User: How can a small protein grip an exposed β-strand, with backbone groups to pair and both greasy and charged side chains nearby? That is the problem posed by this macro domain-containing protein from the Microgenomates group.

Target: MKGDLTRTASVDAIVTLINSEGAWFGGVDGAIQRVAGGQYHAQAGEVLNSKGLRNGQVVVAKGNRGNHRGSFDDVIFVVDDLKSPLGELVYTACKTAKREGYGSIAFPLMRTGVMLGAVEPDVKAVVKEMRKGFDRFTAEGQTDMEIYVVVYAEPEAVKMLSASMKLIES

Starting minibinder: SRDDDDAYDQPTIVLYISPGGRIGVFAINSRRAERLFQELIALLRRLRRTRDEAERARLRAEIRDVLAELRQEGGVEDANLLN

Folding the sequences together gives this model.
């Protein structure tokens, strides 16, 4: 479960992964729908129904935090059929956010739960890949944005994230 | 208040990457930590939008105070946000 991603930081957009099949339930998809109803997923559904979705594609779903209970305006949906390293998807999301002119974005801890092990073998590898994507983005001089990674109710992930960040800083 | 100091059963960890690439790691482990974190973010955003050096100095002092309070709550794992 991705806990308070929708309310922990007031951000311009939140990022989440969706499959190309339209089965968008549970986890972060559920959290978004609890605060905002179907308004963001309907936009991804319009693209699915008209053009289809493919791995690595991005759908930027527009909204306004004044119209729902979450602390975000937009959703960056990245299509993830488990075919790319997570770091590439993170990088793609960051580049999209830059292109959109966002000043702040928030990520969940991605590819955990039932998806864990499908590409990255464990939580340590997930955290390492997410950091790799962020590092690639910031190294290109594209750091005019606040970036948040929100981790809830995942004690092992919290330990691994903290350890990974200390290694990077040293 | 004491209610603000009650620990959460399940903390939220936030990795924050500033626009300048500085990293903070925060634990939102209580209502007070949550309030202090929200205040911290608001202050950091004001600092980013402020050009006047005297006002920037005042904001940096406020940010240092909030970080000290958040650290007392156990809500800061590692942060270097003001250099």
């Amino acid at each position: 479960m991705k806990g308070d991603l929708t309310r922990t930081a007031s951000v311009d957009a939140i990022v989440t992964l969706i499959n190309s099949e339209g089965a968008w339930f549970g986890g972060v998809d559920g959290a978004i729908q609890r605060v905002a109803g179907g308004q963001y997923h309907a936009q991804a559904g319009e693209v699915l129904n008209s053009k289809g979705l493919r791995n690595g594609q991005v759908v930027v779903a527009k909204g306004n935090r004044g119209n729902h209970r979450g602390s975000f305006d937009d959703v960056i949906f990245v299509v993830d059929d488990l075919k790319s390293p997570l770091g590439e998807l993170v990088y793609t999301a960051c580049k999209t956010a830059k292109r959109e002119g966002y000043g702040s974005i928030a990520f969940p801890l991605m590819r955990t739960g039932v998806m864990l092990g499908a590409v990255e073998p464990d939580v340590k590898a997930v955290v390492k890949e997410m950091r790799k994507g962020f590092d690639r983005f910031t190294a290109e001089g594209q750091t005019d944005m606040e970036i948040y990674v929100v981790v809830y109710a995942e004690p092992e992930a919290v330990k691994m994230l903290s350890a990974s960040m200390k290694l990077i800083e040293s | 208040s004491r209610d603000d100091d009650d620990a959460y059963d399940q903390p939220t960890i936030v990795l924050y990457i500033s626009p300048g690439g500085r990293i903070g790691v925060f634990a939102i482990n209580s209502r007070r930590a949550e309030r202090l974190f929200q205040e911290l973010i608001a202050l950091l955003r004001r600092l980013r939008r402020t050009r006047d050096e005297a006002e920037r100095a005042r904001l940096r002092a406020e940010i240092r105070d909030v970080l000290a309070e958040l650290r007392q709550e156990g809500g800061v794992e590692d942060a270097n946000l003001l250099n």

Advisor: It has to suit backbone and side chains together. All structures and binding effects here are computed predictions, not laboratory measurements. Mutations are always in the binder, and each mutant is compared with the reference, the best design so far.

User: In the first strand, I13 pairs backbones with target V151 and touches V158, while D78 has no steady partner. What do I13V and D78G do?

Advisor: The mutant is a better predicted binder and becomes the reference. V13 keeps both contacts, and G78 grazes target M165 and E169. Either mutation could be responsible.

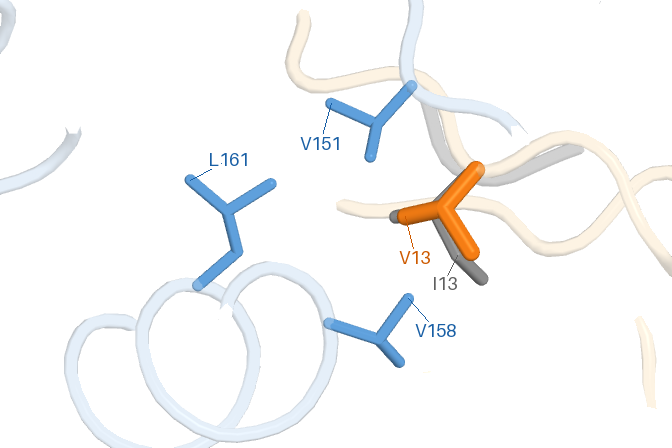
I13V beside target V151, V158 and L161, with the old side chain gray, the new orange and target residues blue. These views use one predicted model apiece and draw its polar contacts as dashes; the description keeps to bonds found in a majority of the models.

User: What about V13A, Y16N and I41F? V13 holds those same contacts, Y16 lies against target E146 and Y148, and I41 meets Y148.

Advisor: This scores far below the reference. A13 keeps its contacts, N16 hydrogen-bonds to target E146, and F41 also reaches A9 and S10. The binder shifts, perhaps because the altered side-chain sizes fit the original position poorly.

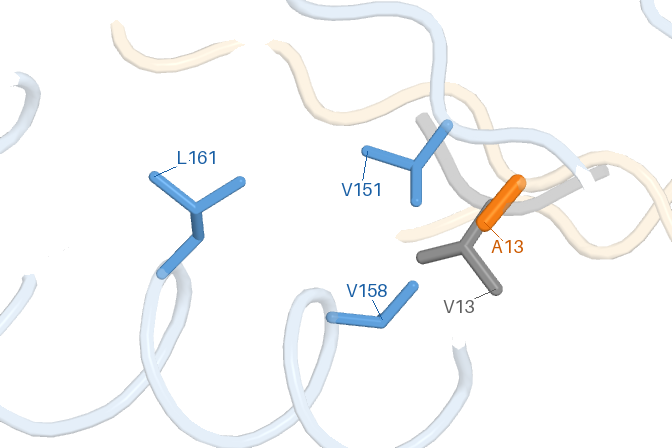
V13A with target V151, V158 and L161.

User: The backbone of A79, in the third strand, hydrogen-bonds to target E169. And A79H?

Advisor: It is a poorer predicted binder. H79 still bonds to E169 and rests against it, so the contacts leave the drop unexplained.

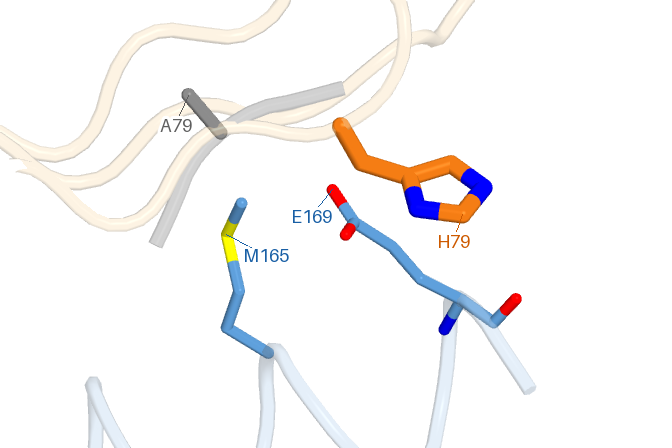
A79H with target M165 and E169.

User: In the second strand, I23 touches target M165 and I168. How does I23Q fare?

Advisor: It scores above the reference and replaces it. Q23 gives up I168, keeps M165 and hydrogen-bonds to target R131. An amide probably suits this border between greasy and charged surface.

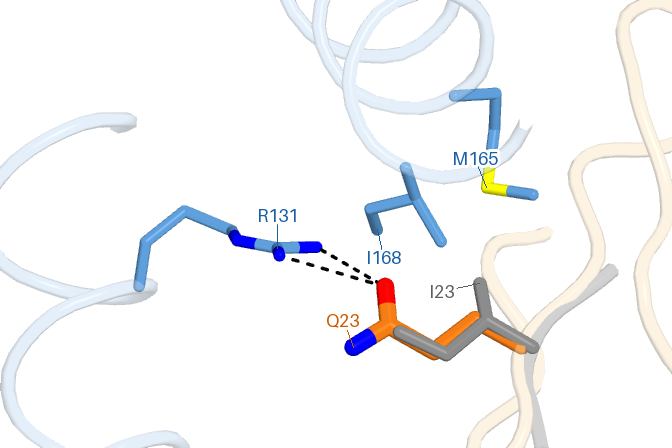
I23Q with target R131, M165 and I168.

User: Next are V14K and I17L. V14 touches target Y148, and I17 contacts F134 and I147, pairing backbones with the latter.

Advisor: Predicted binding is far poorer. K14 leaves target Y148 for T8, while L17 keeps its partners. Both replace β-branched residues, which favor strands, so the pairing may be less well supported.

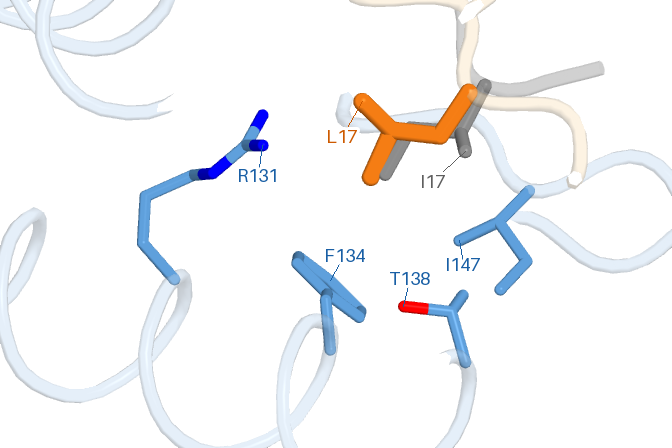
I17L with target R131, F134, T138 and I147.

User: E53, in the second helix, has no lasting target contact. What happens with E53P?

Advisor: It scores about level, and the reference stays. P53 is also out of contact, which probably explains the indifference.

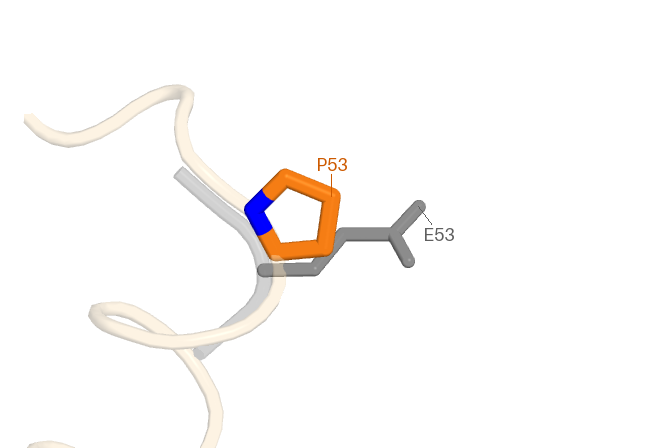
E53P, with no target residue close enough to draw.

User: Consider Q10N, I41V and E77D. Q10 touches target Y152, I41 meets Y148, and E77 hydrogen-bonds to S162.

Advisor: Together they score far below the reference. N10 moves to target A153, V41 keeps Y148, and D77 only brushes S162. All three are shorter, so lost reach is a plausible cause.

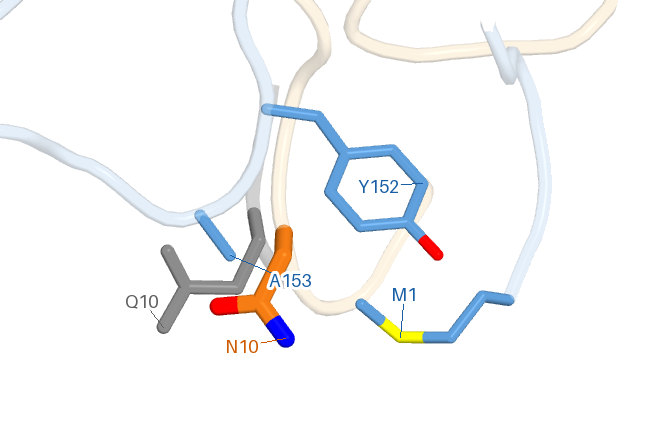
Q10N with target M1, Y152 and A153.

User: D9 grazes target K2, while L15 pairs with V149 and nestles against it and L161. What of D9Q with L15K?

Advisor: This is a far poorer predicted binder, with no reliable placement on the target. Burying lysine's charge in a greasy patch is the likely problem, though D9Q is not tested separately.

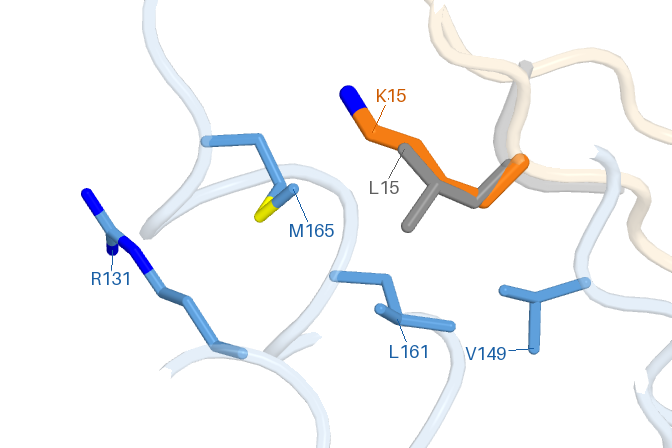
L15K with target R131, V149, L161 and M165.

User: How about P19R, R48M and E77R? Loop residue P19 lies along target D144, M145 and E146, R48 forms a salt bridge with E146, and E77 bonds to S162.

Advisor: The prediction hardly moves, so none is kept. R19 forms a salt bridge with target D144, M48 touches E146, and R77 touches S162. The new bridge may offset the lost one.

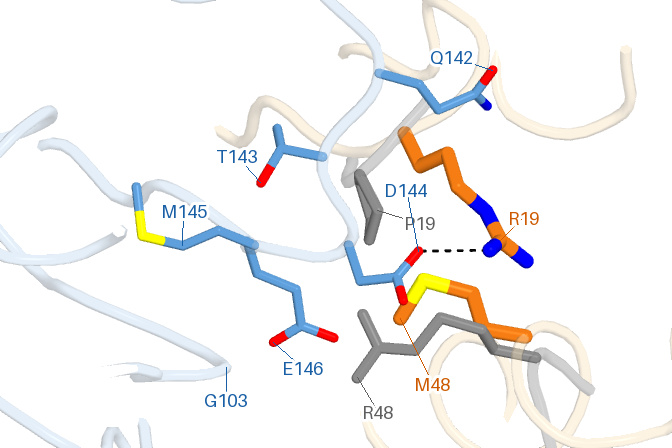
P19R and R48M with target G103 and Q142 through E146.

User: Take T12L, P19M and R45H. T12 hydrogen-bonds to target G3's backbone, and P19 covers D144 through E146. R45, in the first helix, bridges to E146 and bonds to Y148 and S10's backbone.

Advisor: The mutant scores far below the reference. L12 touches more residues but loses its hydrogen bond, M19 meets only target T143, and H45 scarcely reaches E146. Added greasy contact apparently cannot replace those polar links.

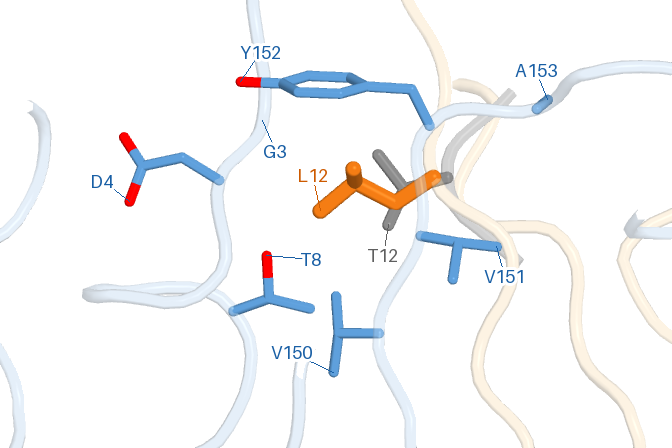
T12L with target G3, D4, T8 and V150 through A153.

User: And T12N, I17V and R45E? T12 bonds to target G3, I17 sits on F134 and I147, and R45 links S10, E146 and Y148.

Advisor: They make a far poorer predicted binder. N12 loses the bond to target G3, V17 keeps its partners, and E45 has no steady contact. Repulsion from target E146 may contribute.

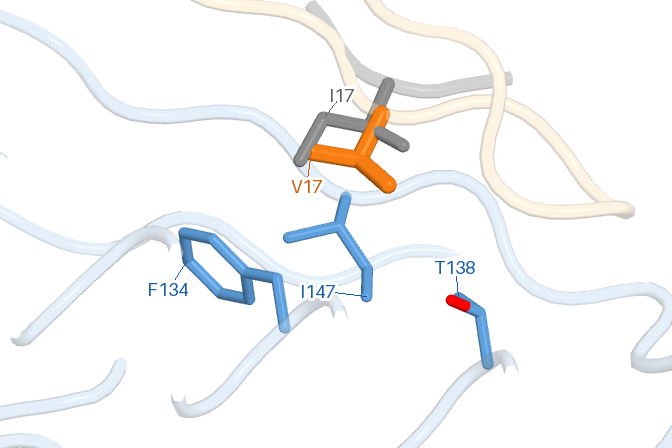
I17V with target F134, T138 and I147.

User: F37, in the first helix, rests on target Y148. What does F37T do?

Advisor: It scores below the reference. T37 loses the target, and binder V14, I17 and P19 each lose a contact. The large ring probably helps seat the neighboring strand too.

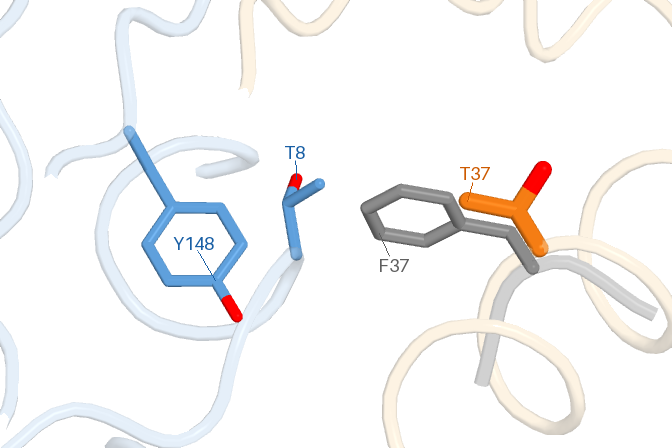
F37T with target T8 and Y148.

User: Q38 hydrogen-bonds to target T8's backbone. What about Q38H?

Advisor: Predicted binding is essentially unchanged, and the reference stands. H38 makes the same bond, so either polar side chain seems adequate.

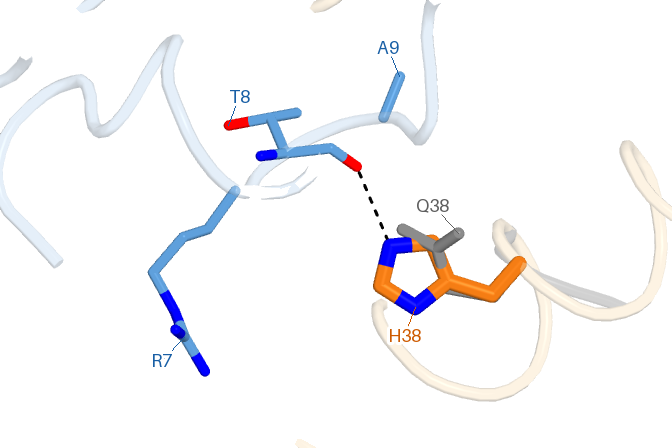
Q38H with target R7, T8 and A9.

User: Now I17E, P19F and V25I. I17 touches target F134 and I147, P19 covers D144 through E146, and V25 meets L161 and M165.

Advisor: The result is a poorer predicted binder. E17 keeps its backbone pairing but trades target F134 for a salt bridge with R131. F19 reaches F137 and T138, and I25 leaves L161. Binder Q23, E77 and A79 lose hydrogen bonds, which may outweigh the gains.

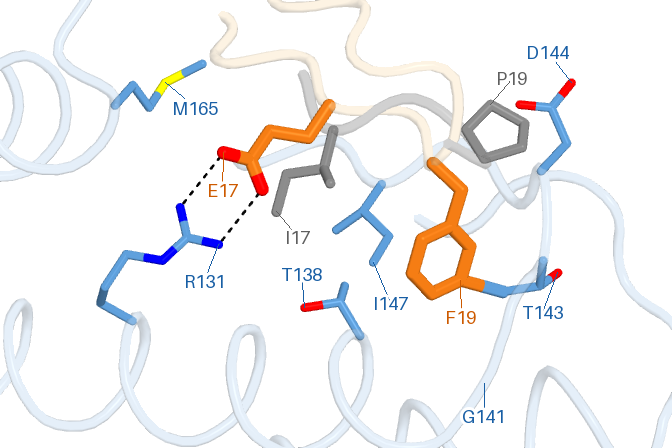
P19F and I17E with target R131, T138, G141, T143, D144, I147 and M165.

User: What follows from T12H, G24Y and V25F? T12 bonds to target G3, G24 brushes M165, and V25 touches L161 and M165.

Advisor: These score far below the reference. H12 leaves target G3, Y24 finds no steady partner, and both F25 and binder L15 lose target L161. Three added rings may crowd the fit.

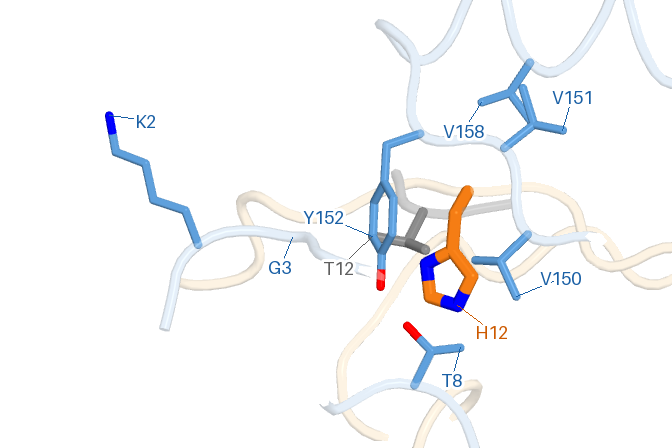
T12H with target K2, G3, T8, V150, V151, Y152 and V158.

User: V14 and F37 both touch target Y148. How do V14L and F37V do?

Advisor: Predicted binding is poorer. L14 adds target V150, but V37 loses contact. As with F37T, the missing ring is the likely cost.

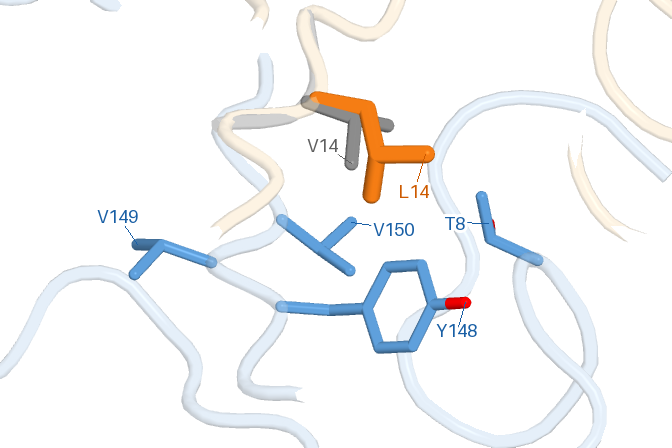
V14L with target T8, Y148, V149 and V150.

User: What about Q10V, E73R and A79S? Q10 touches target Y152, E73 has no steady partner, and A79's backbone bonds to E169.

Advisor: This mutant scores above the reference and takes its place. V10 touches target Y152 and A153, R73 stays out of contact, and S79 keeps the backbone bond. Valine may fit that loop more snugly, but its share is not isolated.

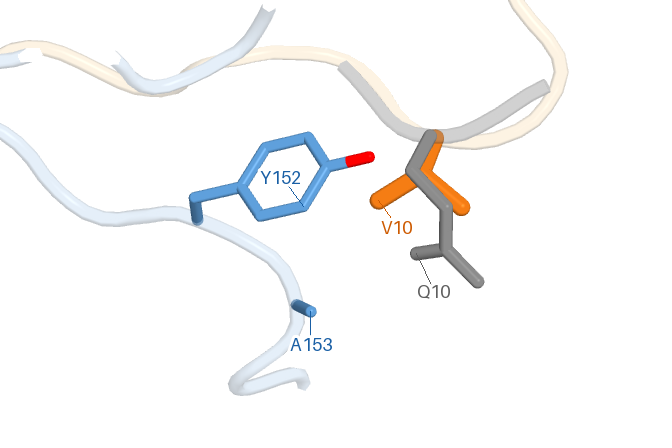
Q10V with target Y152 and A153.

User: Which design is best overall?

Advisor: That last one, carrying Q10V, I13V, I23Q, E73R, D78G and A79S. It is a far better predicted binder than the start, with a confidently modelled interface.

Final design: SRDDDDAYDVPTVVLYISPGGRQGVFAINSRRAERLFQELIALLRRLRRTRDEAERARLRAEIRDVLAELRQRGGVEGSNLLN

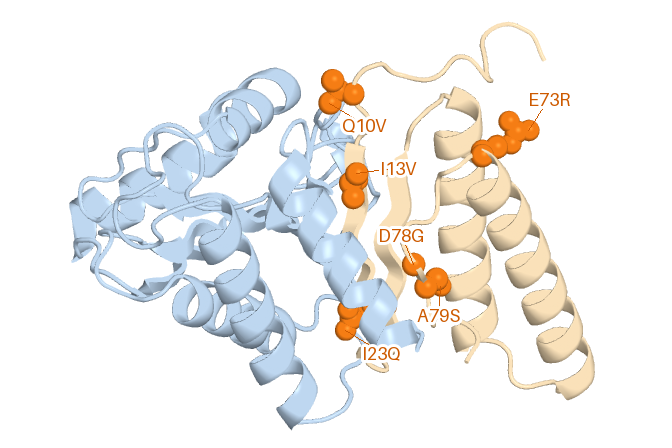
The final complex, with the target pale blue, the binder pale orange and changed side chains as orange spheres.

User: What does this target want from a binder?

Advisor: The predictions favor a hydrophobic strand, with binder V13, L15 and I17 pairing to target V151, V149 and I147. Target Y148 is best covered by binder V14, Y16, I41 and especially the ring of F37, while binder V25 meets target L161 and M165.

Around that core, they favor polar links: binder Q23 to target R131, T12 to G3, R45 to E146, and glutamine or histidine at 38 to T8. A small residue suits binder position 79.

They disfavor shrinking F37 or putting histidine at 79. Lysine at 15 and replacements of T12 or R45 also look best avoided, although that evidence comes only from combined mutations.